The starting design is a 69-residue minibinder against a HEPN domain-containing protein from an unclassified Pseudoalteromonas; the target sequence may cover just one domain.

Target: MKDEKYISLVCDCLLAFQMLEEGLKILIIGSYEIIAKSTPEEIDFKFDYGSIDDLALKMLIKKYIAVTSNNELIQALKSKDLTKWRNFFAHNAFHHELMKRNSKSQYTEHSYEDLMLVREKIHRLNNDLTKEVIKLRKVKDSI

Starting design: LSEIFSRLDDGMDDDDLDDFLEEVLDELDEIDEPSDDFFKLSRLVNAIMLVLDGYYGYRANRDDRRDRR

Predicted starting complex, target first:
């Protein structure tokens, strides 16, 4: 019962971080497409789609911050160590739970309540990114 | 919330879908204490965005990257 809640929370955070990374890629690529469309023919603005698709979260945040004017979203993307949390969920969350159950009593890195707060923050970030995707699509349609 | 889910079932064109998603996101912003329904709806809205823009946007252009080199 407690195990199911923890596993569900970790799975939701993993999914939410994957959605965050994909949303950032959409926004970066979409912004670059607008720049390319708005650039005079004499200037050949090029970008490597694969180089964006392969980036880790930290670099995705850095590149998105460079092309957005949404200061509240910029601060939200910087306000917590998102890379540290993403790595925890990707590499450690289930391993740390297994070590705890095998009587490694000193492992208490993160409380359930702290993880619930991280889940909420990631979901709210994704909601804000989706708003930005809709705005970007409207701009693309207008040019 | 239940009205929002009902509108989604009726089907939408692309412009109506954007307006619907913005309306849902505005309602989610007003929730101070997220419930299970908050997370379900957040996942749904973000999944719709990713499928429509992700699969039809940048991923459909992966082969075009060779033409840009």
């Amino acid at each position: 019962m407690k195990d199911e809640k923890y596993i569900s929370l970790v799975c939701d955070c993993l999914l939410a971080f994957q959605m965050l990374e994909e949303g950032l890629k959409i926004l970066i690529i979409g912004s670059y497409e607008i720049i390319a469309k708005s650039t005079p023919e004499e200037i050949d603005f090029k970008f490597d789609y694969g180089s964006i698709d392969d980036l880790a979260l930290k670099m995705l945040i850095k590149k998105y911050i460079a092309v957005t004017s949404n200061n509240e979203l910029i601060q939200a993307l910087k306000s917590k160590d998102l890379t540290k949390w993403r790595n925890f969920f990707a590499h450690n969350a289930f391993h740390h739970e297994l070590m705890k159950r095998n009587s490694k009593s000193q492992y208490t890195e993160h409380s359930y309540e702290d993880l619930m707060l991280v889940r909420e923050k990631i979901h709210r970030l994704n909601n804000d990114l989706t708003k930005e995707v809709i705005k970007l699509r409207k701009v693309k349609d207008s040019i | 919330l239940s009205e929002i889910f009902s509108r989604l079932d009726d089907g939408m064109d692309d412009d109506d879908l954007d307006d619907f998603l913005e309306e849902v996101l505005d309602e989610l912003d007003e929730i101070d204490e997220p419930s299970d329904d908050f997370f379900k709806l957040s996942r749904l809205v973000n999944a719709i965005m990713l499928v429509l823009d992700g699969y039809y946007g940048y991923r459909a252009n992966r082969d075009d990257r060779r033409d840009r080199r």

All structures and outcomes here are computed, with binding judged from predicted interfaces rather than measured.

The binder lays its second and third helices against a helical face of the target. On helix 2, Leu25 rests on target Asn127, Thr130 and Lys131, while Asp18, Glu22, Asp26 and Asp29 form salt bridges with target Arg137, Lys138 and Lys131. Helix 3 runs from Phe38 and Phe39, beside target Arg119 to Arg124, to Met49 and Leu50, near target Val133 and Met19. The binder's C-terminal tail reaches target Ile26, Ile29 and Tyr49.

## Variant 1

Phe39→Tyr, Tyr58→Leu and Arg68→His together leave the prediction about level with the starting design, which stays as the incumbent. On helix 3, Tyr39 covers target Arg119, Glu120 and His123 as phenylalanine did. In the tail, Leu58 keeps target Ile26 but trades Ile29 and Tyr49 for Gly30, Leu136 and Lys140, perhaps an even exchange of nonpolar surface. Neither residue at 68 holds a steady contact.

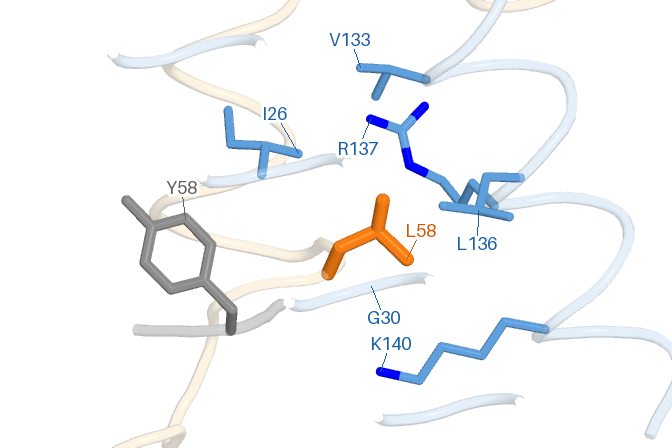
Tyr58→Leu near target Ile26, Gly30, Leu136 and Lys140, with the old side chain gray, the new one orange and target residues blue. Each close-up shows one of several predicted models, with close polar atoms joined by dashes; the text counts only contacts that most of the models share.

## Variant 2

With Leu28→Ile and Asp32→Met, the design comes out behind in the prediction. Position 28 on helix 2 and position 32 in the following loop only graze the target around Arg124, before and after. Binder Ser42 loses its hydrogen bond to target His123, and binder Arg43 approaches the like-charged target Arg119, but the contacts do not clearly explain the decline.

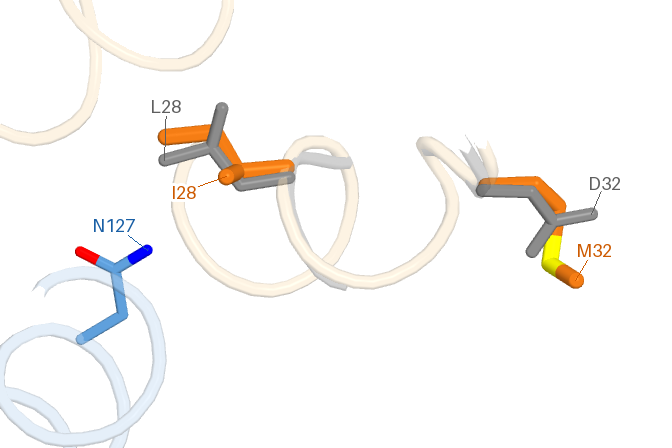
Leu28→Ile and Asp32→Met, with target Asn127.

## Variant 3

Glu22→Gln with Arg65→Gly makes no real difference to the prediction. The neutral amide on helix 2 gives up the salt bridge to target Lys138 and most of its contact with Ile134, so these appear dispensable. The tail's Arg65 had only brushed target Tyr49, leaving glycine little to lose.

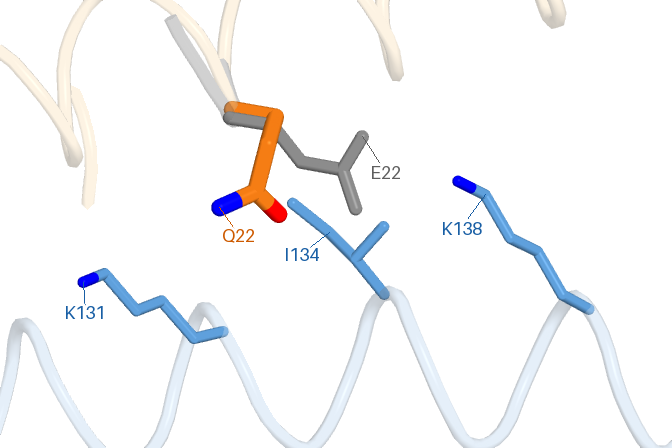
Glu22→Gln beside target Lys131, Ile134 and Lys138.

## Variant 4

Phe38→Leu and Gly57→Trp put the design far behind in the prediction. Phe38 had lain against target Arg124 and Gly57 had no steady contact, but the variant cannot be placed reliably. Losing an aromatic face against arginine could be responsible, as could replacing a flexible tail glycine with a bulky ring.

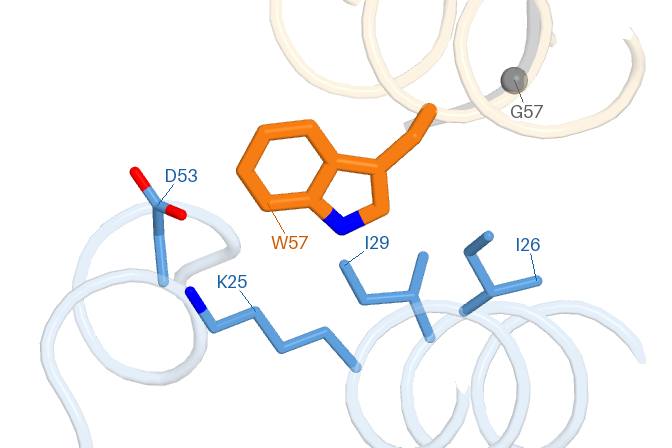
Gly57→Trp, with target Lys25, Ile26, Ile29 and Asp53.

## Variant 5

The combination of Leu25→Tyr, Leu28→Tyr and Asp29→Pro comes out far behind in the prediction, and its binding position is uncertain. All lie on helix 2, where Leu25 had fitted against target Asn127, Thr130 and Lys131, and Asp29 had paired with Lys131. Larger rings may crowd this face, while proline removes the charge and can distort a helix. These effects cannot be separated here.

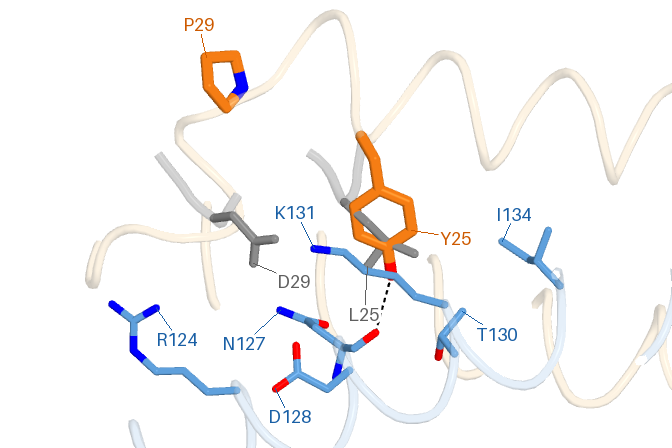
Leu25→Tyr and Asp29→Pro, with target Arg124, Asn127, Thr130 and Lys131.

## Variant 6

Pro34→Arg with Arg65→Ala falls far behind in the prediction and yields no dependable arrangement of the chains. Pro34 had touched target Glu120 from the loop before helix 3. Since position 65 tolerated glycine in variant 3, the proline swap is the likelier cause, possibly because its rigid ring shapes that loop.

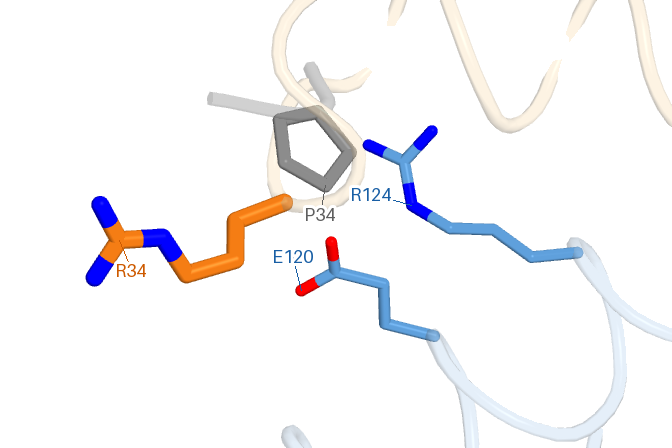
Pro34→Arg laid onto the earlier design's pose, with target Glu120 and Arg124.

## Variant 7

The prediction is essentially unchanged by Leu21→Ile, Arg43→Glu and Asn61→Lys. Reversing the charge at 43, on helix 3, removes the salt bridge to target Asp12 and contact with His123, though the glutamate keeps Leu15 and reaches Met19. Ile21 on helix 2 sits closer against target Ile134 than leucine did, which may compensate. Lys61 retains the tail's contact with target Tyr49.

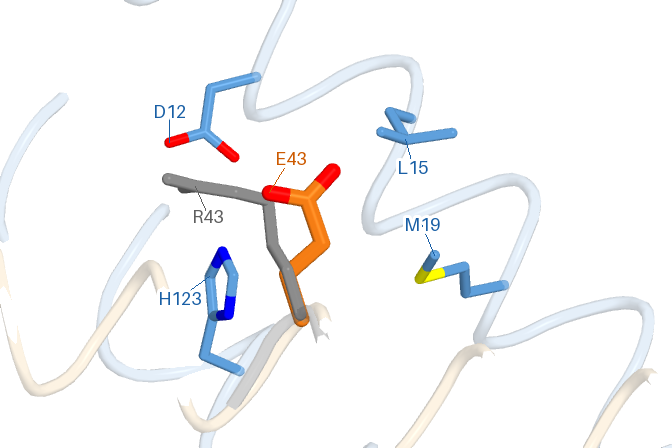
Arg43→Glu among target Asp12, Leu15, Met19 and His123.

## Variant 8

Pairing Glu22→Gln with Phe39→Tyr comes out even with the incumbent in the prediction. Gln22 again loses the link to target Lys138, and Tyr39 keeps the neighbors that phenylalanine had. Binder Met49 picks up target Ile134, without evident benefit.

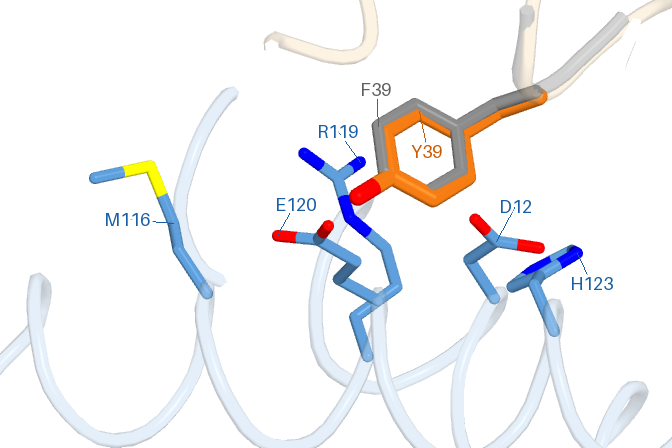
Phe39→Tyr beside target Arg119, Glu120 and His123.

## Variant 9

Pro34→Ala and Arg65→Asp leave the design far behind in the prediction. No trustworthy complex emerges to replace the one in which Pro34 met target Glu120. Both a small and a large replacement for this proline have now accompanied a steep drop, suggesting that backbone geometry matters, although position 65 changed each time too.

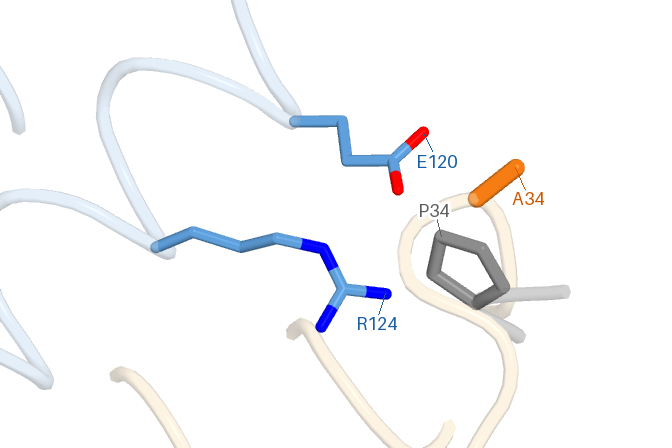
Pro34→Ala laid onto the earlier design's pose, with target Glu120 and Arg124.

## Variant 10

Phe39→Tyr plus Arg65→Gly neither gains nor loses ground in the prediction. The ring at 39 stays on target Arg119, Glu120 and His123, with no new bond from its hydroxyl. Gly65 drops only a marginal contact with target Tyr49.

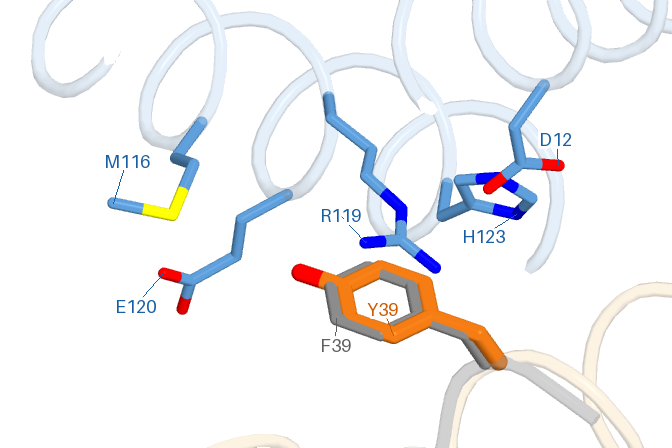
Phe39→Tyr, with target Asp12, Met116, Arg119, Glu120 and His123.

## Variant 11

After Arg62→Thr, Arg65→Lys and Arg69→Gln, the design holds level in the prediction. Short, neutral Thr62 loses the salt bridge to target Asp53 and just skims Tyr49, while Lys65 and Gln69 have no lasting contacts. These tail arginines seem to contribute little.

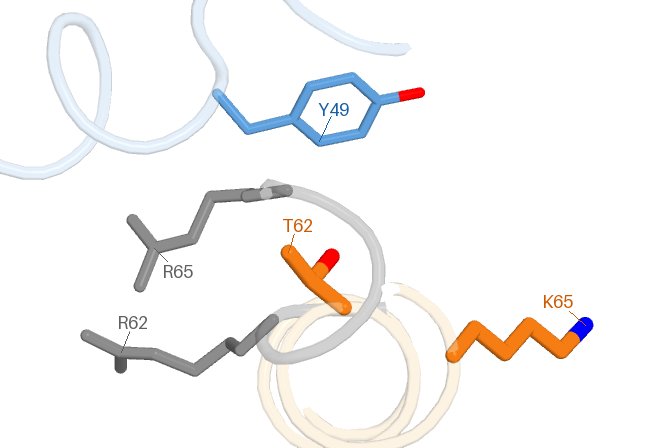
Arg62→Thr and Arg65→Lys, with target Tyr49 and the old binder laid onto the new pose.

## Variant 12

Phe39→Tyr, Asp53→Pro and Arg65→Gly amount to a draw in the prediction. Binder Asp53, late in helix 3, had touched target Ile26 and Val133 and paired with Arg137; proline keeps none of this. Positions 39 and 65 behave as in variant 10, so the aspartate looks expendable, though a new salt bridge from binder Asp19 to target Lys138 may offset its loss.

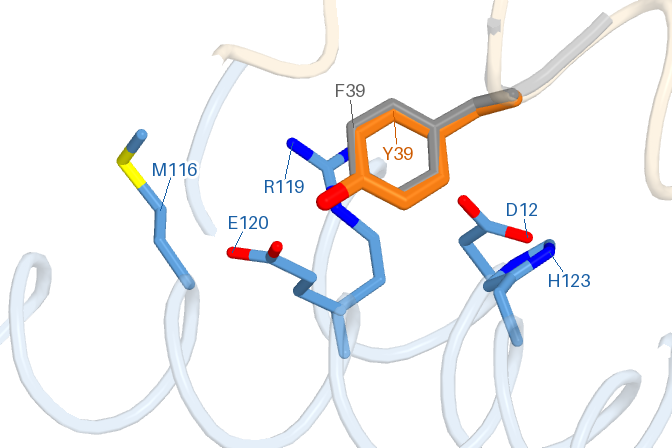
Phe39→Tyr next to target Met116, Arg119, Glu120 and His123.

## Variant 13

With Phe38→Trp and Gly54→Asp, both on helix 3, the design comes out ahead in the prediction and becomes the incumbent. The broader tryptophan ring keeps target Arg124 and adds His123, side chains whose flat groups suit an aromatic partner. Position 54 makes no steady contact either way, but aspartate could affect the helix, so the credit cannot be assigned to one swap.

The binder also shifts. Its Leu21 and Val45 settle on target Thr130, and Asn46 reaches target Met19. It loses Asp26's salt bridge to target Lys131 and Ile31's backbone hydrogen bond to target Arg124, but Asp29 moves away from the like-charged target Asp128.

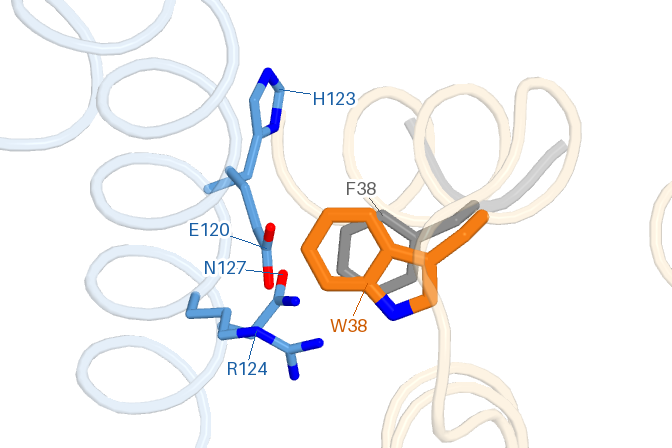
Phe38→Trp beside target Glu120, His123, Arg124 and Asn127.

## Variant 14

Leu25→Trp and Tyr55→Trp come out far behind the new incumbent in the prediction. Trp25 keeps leucine's partners, while Trp55 on helix 3 leaves a faint contact with target Arg137 to lie against and hydrogen-bond with target Glu22. The binder moves, its Leu21 losing target Thr130 and its own Glu22 losing target Ile134 and Lys138. Together with variant 5, this suggests little room for a ring at 25, though neither isolates that swap.

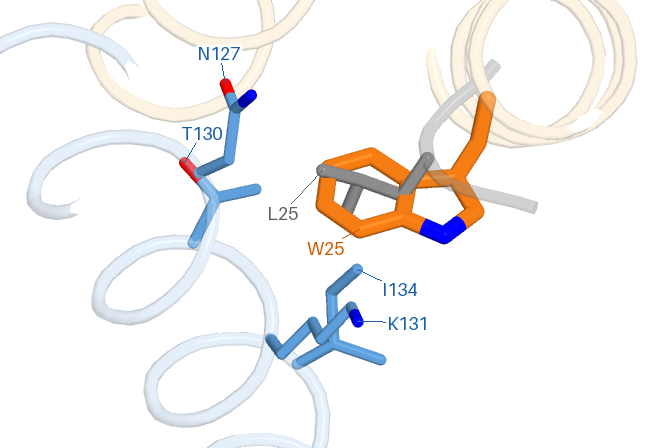
Leu25→Trp against target Asn127, Thr130, Lys131 and Ile134.

## Variant 15

Leu21→Met with Tyr58→Trp finishes roughly level in the prediction. Met21 keeps target Ile134 but loses Thr130, and Trp58 holds target Tyr49 while leaving Ile26 and Ile29. As the binder shifts, its Asp18 gains target Ile134 and Ile31 recovers its backbone bond to target Arg124, which may balance the losses.

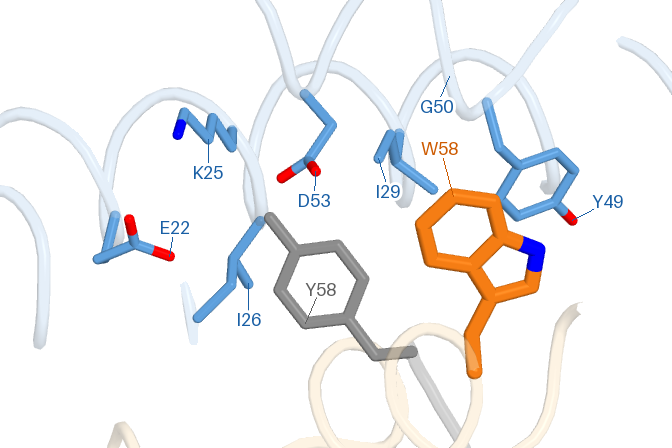
Tyr58→Trp, with target Ile26, Ile29 and Tyr49.

## Variant 16

Phe39→Tyr, Leu50→Arg and Asp53→Ser, all on helix 3, come out ahead in the prediction and are carried forward. Tyr39 keeps its packing and now hydrogen-bonds to the backbone of target Glu120. Arg50 lies on target Met19 as leucine did, and Ser53, like the incumbent's aspartate, only grazes target Ile26.

Elsewhere, binder Met49 gains target Met19, and Tyr58 gains target Lys25 and a hydrogen bond to target Asp53, while Ser42 loses its bond to target His123. Tyr39 brought no gain in earlier combinations, so any benefit from it probably depends on the shifted pose or the accompanying swaps.

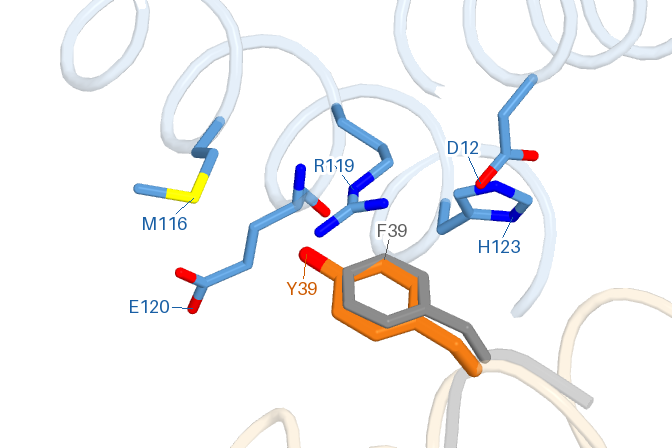
Phe39→Tyr among target Met116, Arg119, Glu120 and His123.

## Variant 17

Tyr58→Trp and Asp67→Tyr set the design behind in the prediction. Trp58 keeps target Ile26 and Ile29 and spreads over Gly30, Leu136, Arg137 and Lys140, but gives up Lys25 and the hydrogen bond to target Asp53. In the resulting pose, binder Trp38 loses target Glu120 and Met49 loses target Met19. Position 67 stays clear of the target. Tryptophan may cost more here than in variant 15 because tyrosine now has a hydrogen bond to lose.

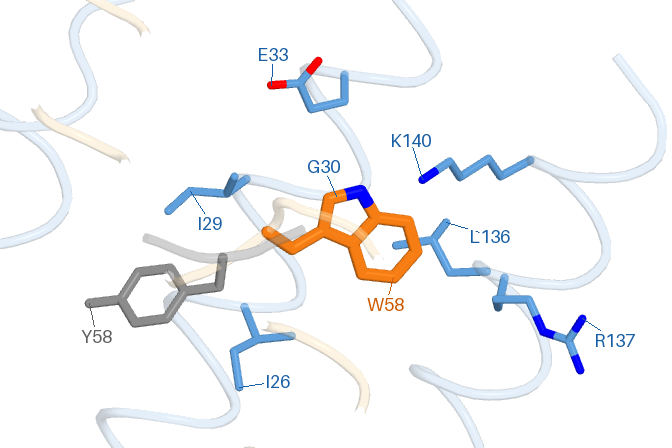
Tyr58→Trp, with target Ile26, Ile29, Gly30, Leu136, Arg137 and Lys140.

## Variant 18

Asp19→Glu with Asp67→Tyr leaves the prediction much as it was. Neither position, on helix 2 or in the tail, engages the target steadily before or after. Tolerance of Tyr67 here points to Trp58 as the likelier cause of the drop in variant 17.

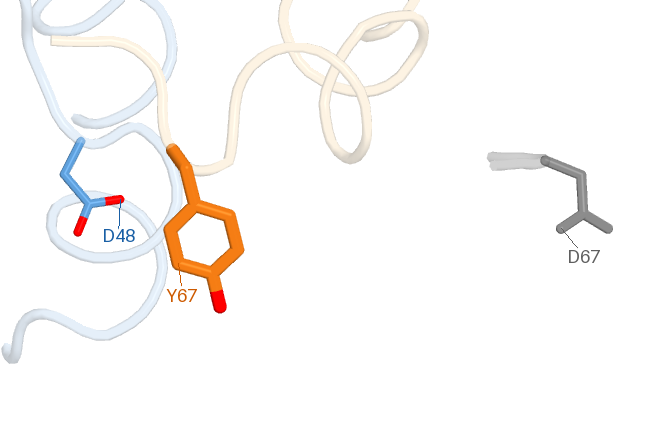
Asp67→Tyr, with target Asp48 and the old binder laid onto the new pose.

## The final design

Variant 16 is the best overall, ahead of the start in the prediction and with a confidently modelled interface. It carries Phe38→Trp, Phe39→Tyr, Leu50→Arg, Asp53→Ser and Gly54→Asp.

Final design: LSEIFSRLDDGMDDDDLDDFLEEVLDELDEIDEPSDDWYKLSRLVNAIMRVLSDYYGYRANRDDRRDRR

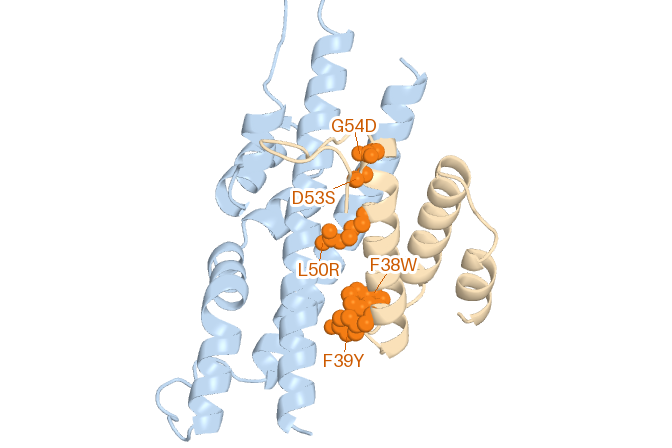
The final complex, with the target pale blue, the binder pale orange and side chains that differ from the start as orange spheres.

## What the target wants from a binder

The predictions favor aromatic side chains over the target's Arg119 to Arg124 stretch: tryptophan at binder position 38 and tyrosine at 39, preceded by the loop proline at 34. Around target Thr130, Val133, Ile134 and Met19, they favor aliphatic packing from binder Leu21, Leu25, Val45 and Met49. In the final pose, binder Tyr58 suits the target's Lys25, Ile26 and Ile29 patch, with a hydroxyl available for target Asp53. Arg50, Ser53 and Asp54 belong to the favored combination, but their separate contributions are unknown.

Binder Asp18, Glu22, Asp29 and Arg43 complement target Arg137, Lys138, Lys131 and Asp12, although the salt bridges from 22 and 43 could be lost without a predicted penalty. The tail arginines also seem tolerant of change.

The predictions argue against replacing binder Pro34, putting a large ring at 25, or using tryptophan at 58 once tyrosine makes its hydrogen bond. They also disfavor Leu38 with Trp57, and Ile28 with Met32. Every swap was made alongside others, so these preferences for individual positions remain inferences.